Side-chain replacements in a minibinder against fibroblast growth factor 1

A tyrosine ring lies on a strand of fibroblast growth factor 1, offering a binder both a flat face and a hydroxyl. The site continues across a patch of leucines to a histidine, with lysines and arginines around the rim.

Target sequence: MAEGEITTFAALTERFNLPLGNYKKPKLLYCSNGGHFLRILPDGTVDGTRDRSDQHIQLQLSAESAGEVYIKGTETGQYLAMDTEGLLYGSQTPNEECLFLERLEENHYNTYTSKKHAEKNWFVGLKKNGSCKRGPRTHYGQKAILFLPLPVSSD

The binder has 65 residues, forming two helices and a tail, with the second helix laid across the site.

Starting sequence: LEALKRLLRMLARISERKKERAARAGQHMLASMHQDMYFMYKFMVSQIERAQEEAAGGGSDDDNQ

This is the structural model for those sequences.
């Protein structure tokens, strides 16, 4: 990696206000719309729960490149993915549907958009009742797409 | 509760400034710690706001469409 590429990467993260969070530790993705934590269930269903003790809300984020992340449930090892209809699901193997663009918005929440469907601006979103919002029903300005990446309890 | 929310928002702003200073100084682990604190304060405000909404009988849910 050339020195200029490293400098450009750092400048891009500052210019676009991209998160520099510690991805070595698992996170909870809290959606403020209904107060739910994003959950990847063993059967591949994705939803939200308010139960802080749930075993399937601990997520490991890993950067593929600047602003591009995989989101993996630590309990099942499944990757968050978005299919061609905009439905979120858990995938046993990382693939192109598992890449999300992570952005820190001006309101200081993170948003996650499908990289594969980037031209459609399909966001990860949870409805107020905790069910997934389909990609085509998402857009900027909705509370449903706003997430806070929180540290998991250290105890 | 309004005073508690004001305090938490102030702490979030302090954490954001500390994160920015640490990042400019190349102290990326320290910056990450302050960013985690920032998100925790925002989360606490969100929890208070949700509790207030529930006490007031619930708000409109325009994103159910």
């Amino acid at each position: 990696m050339a020195e200029g590429e490293i400098t450009t990467f750092a400048a891009l993260t500052e210019r676009f206000n991209l998160p520099l969070g510690n991805y070595k530790k698992p996170k909870l993705l809290y959606c403020s719309n209904g107060g739910h934590f994003l959950r990847i269930l063993p059967d591949g269903t994705v939803d939200g729960t308010r139960d802080r003790s749930d075993q399937h809300i601990q997520l490991q984020l890993s950067a593929e490149s600047a602003g591009e992340v995989y989101i993996k449930g630590t309990e099942t090892g499944q990757y968050l993915a978005m299919d061609t209809e905009g439905l979120l699901y858990g995938s046993q193997t990382p693939n192109e549907e598992c890449l999300f663009l992570e952005r820190l918005e001006e309101n200081h929440y993170n948003t996650y958009t499908s990289k594969k469907h980037a031209e459609k601006n399909w966001f990860v979103g949870l409805k107020k009742n905790g069910s997934c919002k389909r990609g085509p029903r998402t857009h900027y300005g909705q509370k449903a797409i706003l997430f806070l990446p929180l540290p998991v309890s250290s105890d | 509760l309004e005073a508690l929310k004001r305090l938490l928002r102030m702490l979030a702003r302090i954490s954001e400034r500390k994160k920015e200073r640490a990042a400019r100084a190349g102290q990326h682990m320290l910056a990450s710690m302050h960013q985690d604190m920032y998100f925790m304060y925002k989360f606490m405000v969100s929890q208070i706001e949700r509790a207030q909404e529930e006490a007031a009988g619930g708000g409109s849910d325009d994103d159910n469409q």

Nothing here is measured: the structures and the effects on binding are a prediction model's estimates, presumably sensible ones. Each mutant is made from the best design so far, called the reference, and compared with it.

1. Q47E, in the second helix, improves predicted binding. The glutamine already donates or accepts a hydrogen bond at target Tyr30; the glutamate is also hydrogen-bonded there and rests against the tyrosine as well. A carboxylate is a good acceptor for a phenolic hydroxyl, and negative charge may suit the basic surroundings, so either could explain the gain. This mutant becomes the reference.

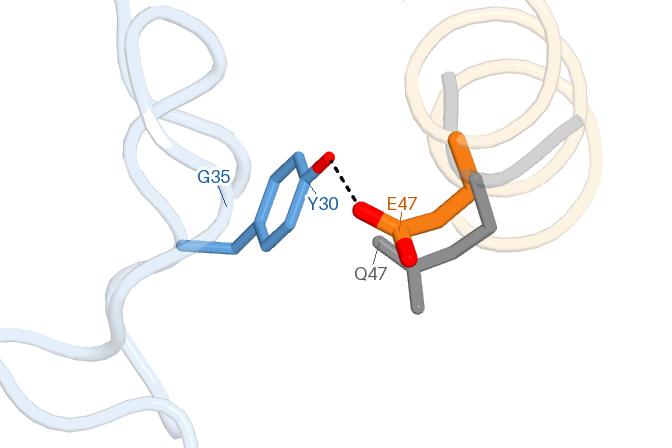
Q47E beside target Tyr30 and Gly35, with the old side chain in gray, the new one in orange and target residues in blue. Only one of the repeated predictions is pictured each time, with dashes for its possible hydrogen bonds; the discussion ignores those that don't recur across predictions.

2. With S46T, one position earlier, predicted binding is essentially unchanged. Serine touches target Tyr30 and hydrogen-bonds to it. Threonine still touches the tyrosine and reaches target Ser32, but its hydrogen bond goes to target Tyr109 instead. It looks like an even exchange, and the reference keeps Ser46.

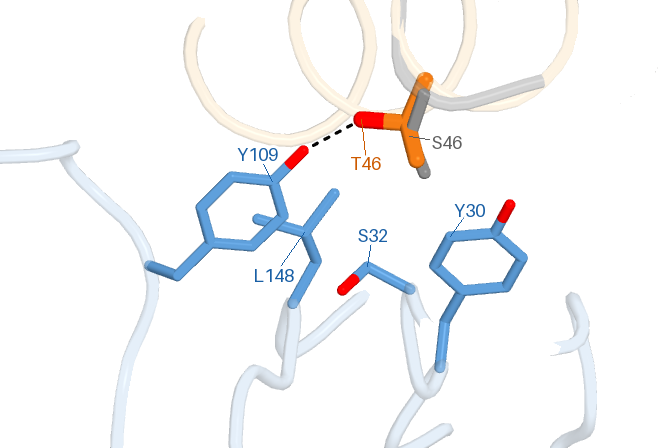
S46T among target Tyr30, Ser32, Tyr109 and Leu148.

3. E47L is computed to be unfavorable. Leucine cannot make the glutamate's hydrogen bond to target Tyr30 and only grazes that residue. Binder Arg50 picks up a hydrogen bond to the backbone of target Gly34, which evidently does not compensate. The order of glutamate, glutamine and leucine contacts suggests that this position wants a polar partner for the hydroxyl, preferably a charged one. Glu47 stays.

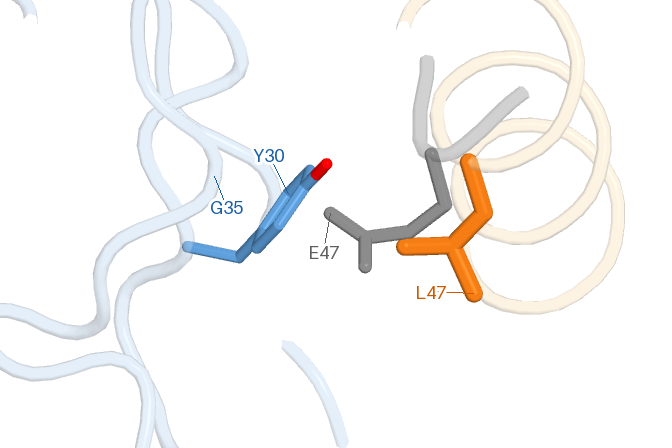
E47L next to target Tyr30 and Gly35.

4. The H28M mutant, altered near the start of the second helix, is predicted to bind more tightly. Histidine has no persistent contact with the target, while methionine just brushes target Leu20. A flexible nonpolar chain may sit more comfortably beside that loop, although so light a contact is a thin explanation. Met28 is carried forward.

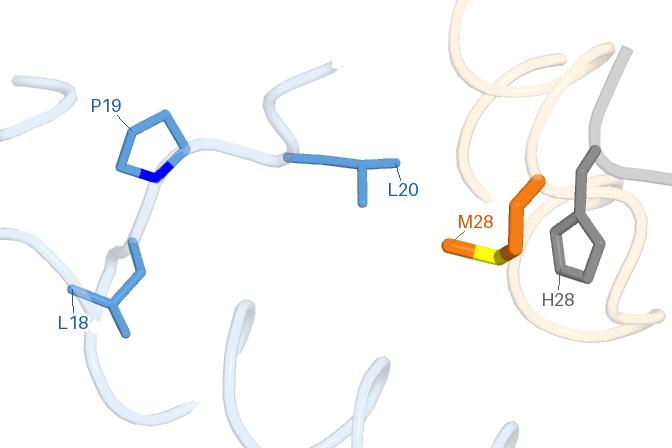
H28M with target Leu18, Pro19 and Leu20.

5. Predicted affinity falls with R50T, farther along the same helix. The binder's arginine lies against target Gly34 and Gly35, despite the nearby positive charge of the target's own Arg50. Threonine hardly reaches target Gly34 and Arg50, though binder Phe43 gains a contact with target Arg52. Covering the glycines with a long side chain appears to be worth more than relieving the repulsion, and the reference retains its arginine.

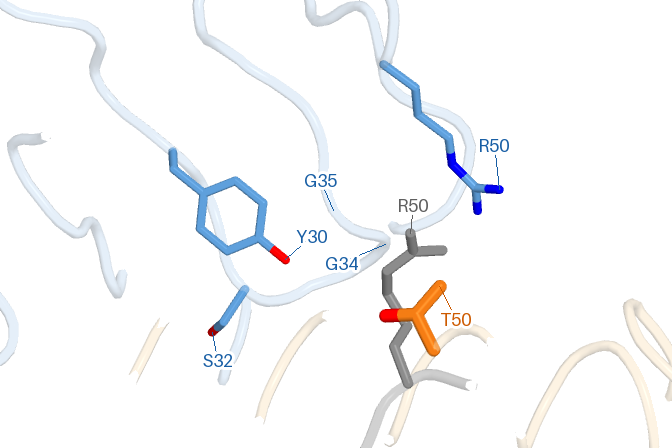
Binder replacement R50T with target Tyr30, Ser32, Gly34, Gly35 and Arg50.

6. F39K, in the middle of the second helix, reduces predicted binding. The phenyl ring sits among target Leu104, Leu148 and Pro149, of which lysine keeps only Leu148. The binder shifts on the target, and its Lys42 loses contact with that same leucine. A charged, narrow side chain is probably a poor substitute for a ring on this hydrophobic patch, so Phe39 remains.

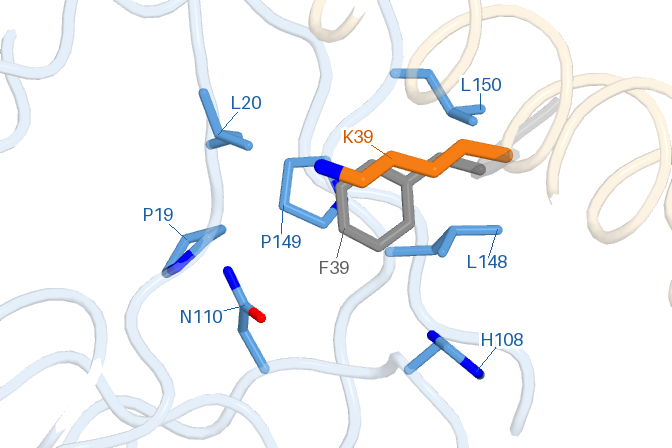
F39K and nearby target residues, including His108, Asn110, Leu148 and Pro149.

7. One turn along, the F43I mutant is predicted to bind far more weakly. Phenylalanine spans target Tyr30 and Leu150; with isoleucine, the binder can no longer be placed reliably, so there are no new contacts to interpret. Hydrophobicity alone seems insufficient here. The shorter, beta-branched chain presumably lacks the reach and flat face of the ring, and Phe43 is kept.

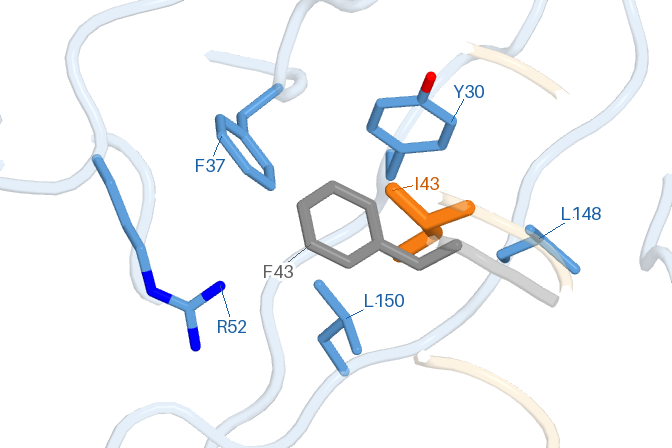
F43I with target Tyr30, Phe37, Arg52, Leu148 and Leu150.

8. G26V, in the loop between the helices, is computed to be unfavorable. Neither residue makes lasting contact with the target, yet the binder settles differently, its Arg50 hydrogen-bonding to the backbone of target Gly34 and its Asp63 meeting target Lys127. Those additions do not explain a loss. Glycine allows backbone angles that valine resists, so strain in the turn is a plausible cause. The reference keeps Gly26.

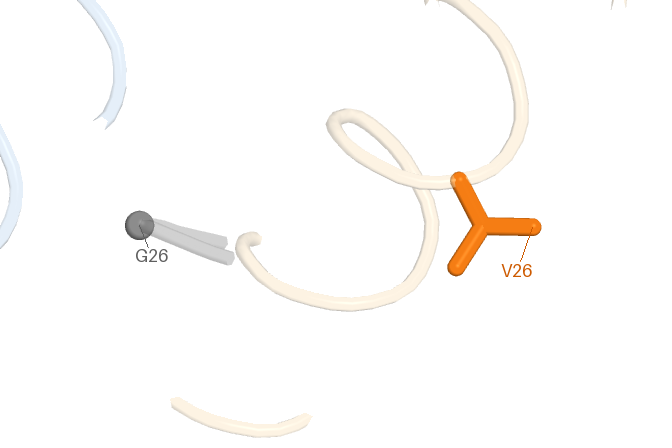
G26V, with the old binder laid onto the new pose and no target residue near enough to draw.

9. Q65E, at the tip of the tail, leaves predicted binding about where it was. Glutamine has no settled partner, whereas glutamate skims target Lys127, Arg134 and Arg137, and the backbone of binder Gly59 gains a hydrogen bond to target Lys128. The charges are complementary, but glancing contacts from a presumably mobile tail may be worth little. The replacement is not kept.

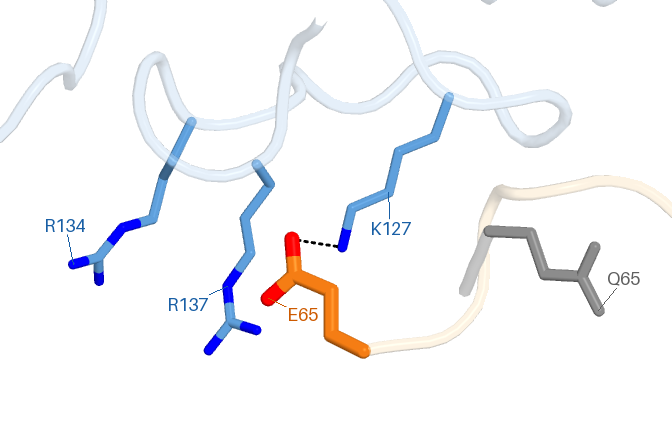
Q65E near target Lys127, Arg134 and Arg137, with the old binder superposed on the new pose.

10. With Y38M, in the second helix, predicted affinity rises sharply. Tyrosine leans on target His108 and hydrogen-bonds to it. Methionine gives up that bond, stays against the histidine and also reaches target Leu104, while neighboring binder Phe39 adds a contact with target Asn110. The likely reason is fit: a flexible nonpolar chain can follow a surface that a rigid ring cannot. This mutant is the new reference.

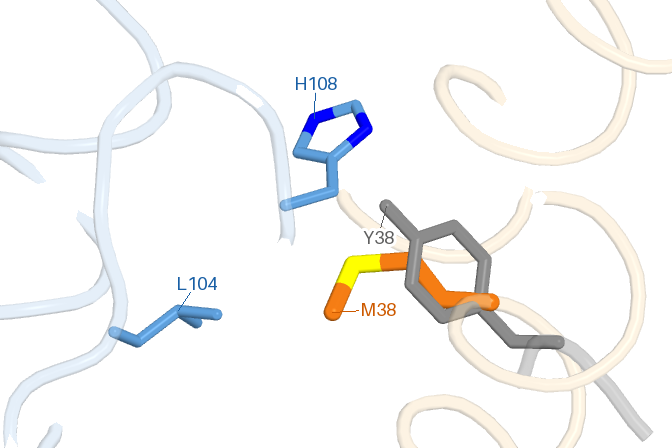
Y38M against target Leu104 and His108.

11. R13K, in the first helix, makes no real difference to predicted binding. Arginine and lysine each make only marginal contact with target His108. The charge is conserved and the position is peripheral, which fits the result, and Arg13 stays.

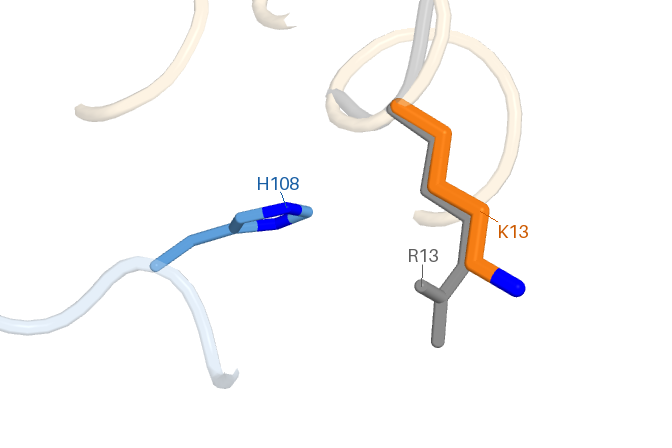
R13K near target His108, with the old binder overlaid on the new pose.

12. R13M is computed to be about neutral. Methionine, like the arginine it replaces, only just reaches target His108. Since removing the positive charge matters no more than reshaping it, this position probably contributes little to the interface. The reference stands.

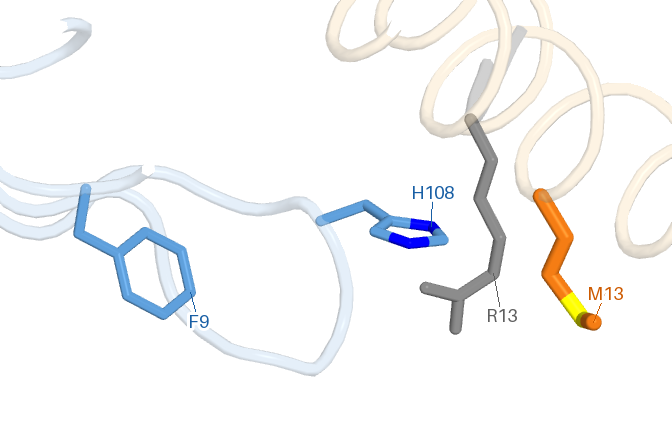
R13M with target Phe9 and His108.

13. K42M, back in the second helix, is computed to be favorable. Lysine lies along target His108, Tyr109 and Leu148 and hydrogen-bonds to the backbone of target Asn107. Methionine preserves the packing without that bond, and binder Asp36 gains a contact with target Pro151. The useful part of the lysine seems to be its hydrocarbon stem; methionine supplies similar bulk without the cost of drawing a charge partly out of water. Met42 joins the reference.

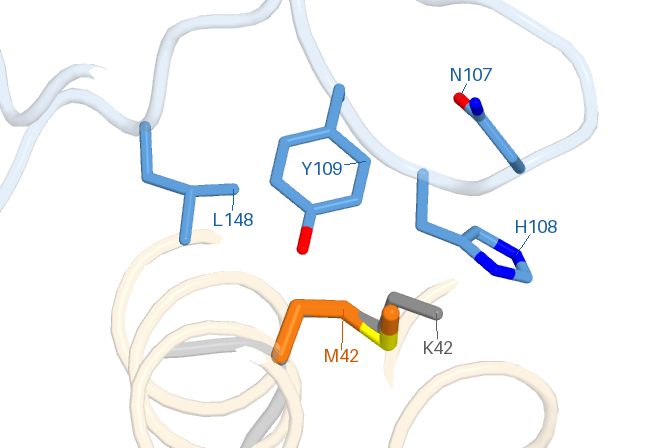
K42M among target Asn107, His108, Tyr109 and Leu148.

14. Predicted binding is effectively unchanged by G59D, in the tail. Glycine's faint contact with target Lys128 becomes a salt bridge, while binder Gln35 comes away from target Leu20. Exposed salt bridges often yield little because water already solvates both partners well, and the lost packing may offset any benefit. Gly59 is retained.

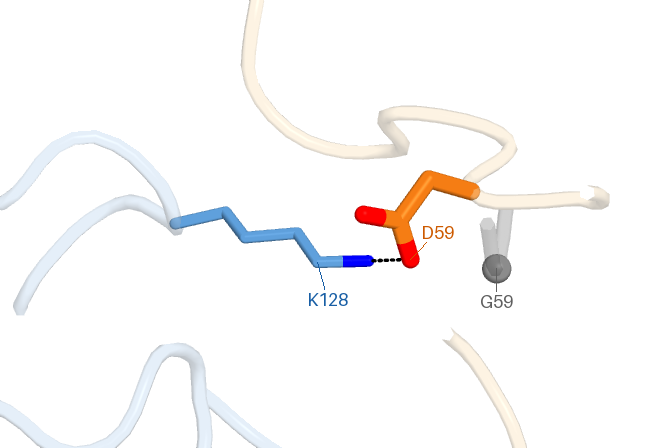
G59D beside target Lys128.

15. The S32D mutant, altered early in the second helix, is predicted to bind about as tightly as the reference. Neither serine nor aspartate holds a contact with the target, so the added charge has no evident partner. Binder Gln35 again loses its contact with target Leu20, at no apparent cost. The binder keeps its serine.

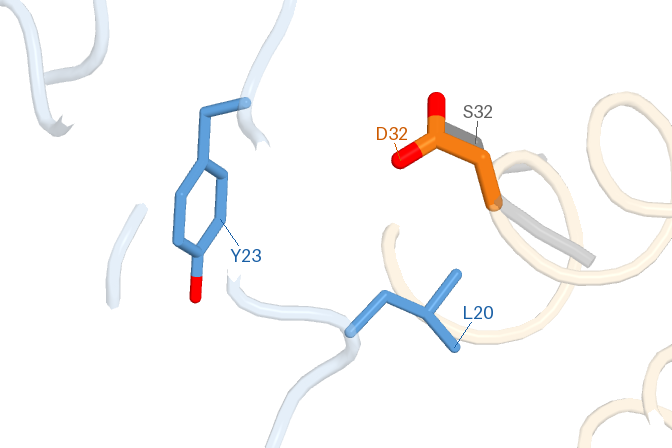
Binder replacement S32D with target Leu20 and Tyr23.

16. With E16H, in the first helix, predicted affinity holds roughly steady. Glutamate both touches target His108 and hydrogen-bonds to it, whereas histidine only touches it. Binder Asp36 also parts from target Pro151, and binder Met40 from target Leu150. The contacts do not explain why these losses are tolerated, though they may simply be minor interactions. Glu16 stays.

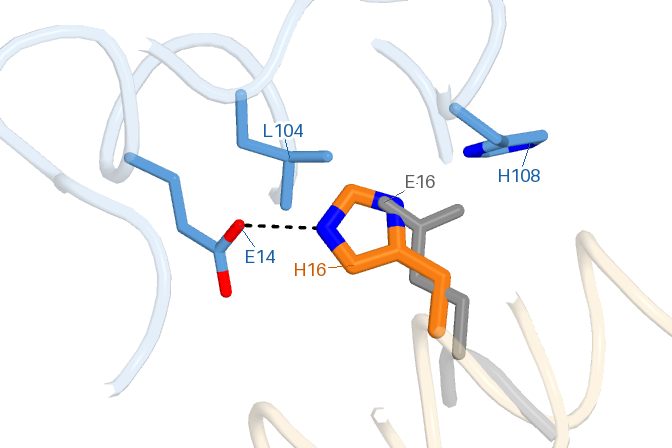
E16H with target Glu14, Leu104 and His108.

17. F39L reduces predicted binding. In this reference the ring contacts target Leu104, Asn110, Leu148 and Pro149, and leucine holds on to Pro149 alone. The binder moves: its Glu16 loses the hydrogen bond to target His108, its Met38 leaves target Leu104 and its Met42 leaves target Tyr109, although its Ser32 now meets target Asn22. As lysine and leucine both fall short, the size and shape of the ring probably help seat the whole helix. Phe39 is kept.

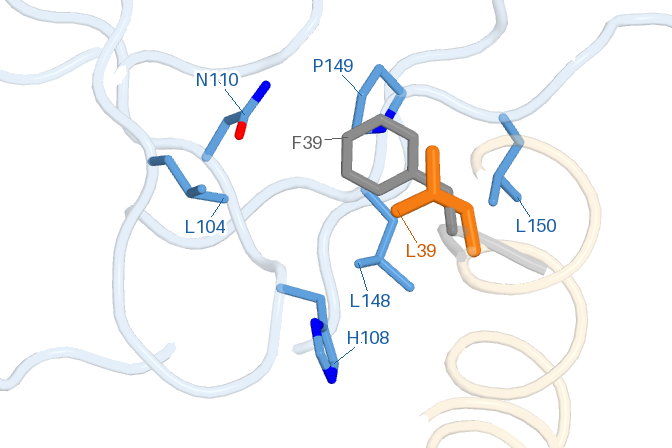
F39L among target Leu104, His108, Asn110, Leu148, Pro149 and Leu150.

The best design of the series is mutant 13, which carries H28M, Y38M, K42M and Q47E. It is predicted to bind far more tightly than the starting design, and its interface is modelled with confidence.

Final sequence: LEALKRLLRMLARISERKKERAARAGQMMLASMHQDMMFMYMFMVSEIERAQEEAAGGGSDDDNQ

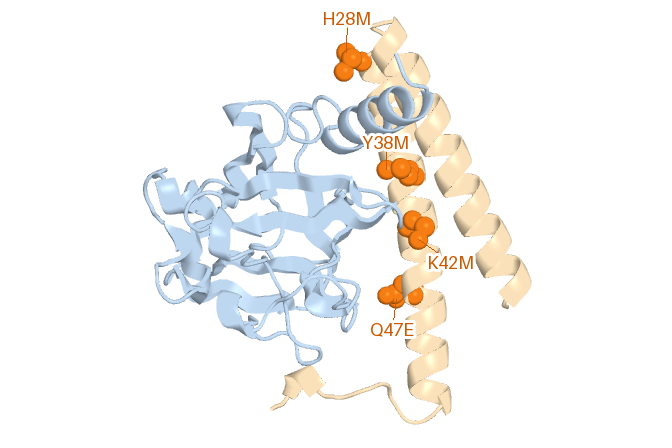
The whole final complex, with the target in pale blue, the binder in pale orange and side chains that differ from the start as orange spheres.

Against this target, the predictions favor a helix with an aromatic center: binder Phe39 on target Leu104, Asn110, Leu148 and Pro149, and binder Phe43 across target Tyr30 and Leu150. Beside these rings they favor flexible nonpolar side chains, with methionine at binder positions 38 and 42 packing around target His108, even at the expense of hydrogen bonds. Methionine is also preferred at binder position 28, where it rests on target Pro19 in the final model.

At the other end of the site, the predictions favor glutamate at binder position 47, hydrogen-bonded to target Tyr30, and a long arginine at position 50 over target Gly34 and Gly35. Serine and threonine serve about equally at binder position 46. Binder Asp36 and Glu53 form salt bridges with target Lys27 and Lys143, respectively, and binder Met40 covers target Leu150 and Pro151, but no mutant tests them.

The changes computed to be harmful, and so best avoided, are trading either central ring for an aliphatic chain, putting lysine at binder position 39, leucine at 47 or threonine at 50, and replacing the glycine between the helices with valine. Extra acidic residues in the tail, and the replacements tried at binder positions 13, 16 and 32, leave predicted binding much the same.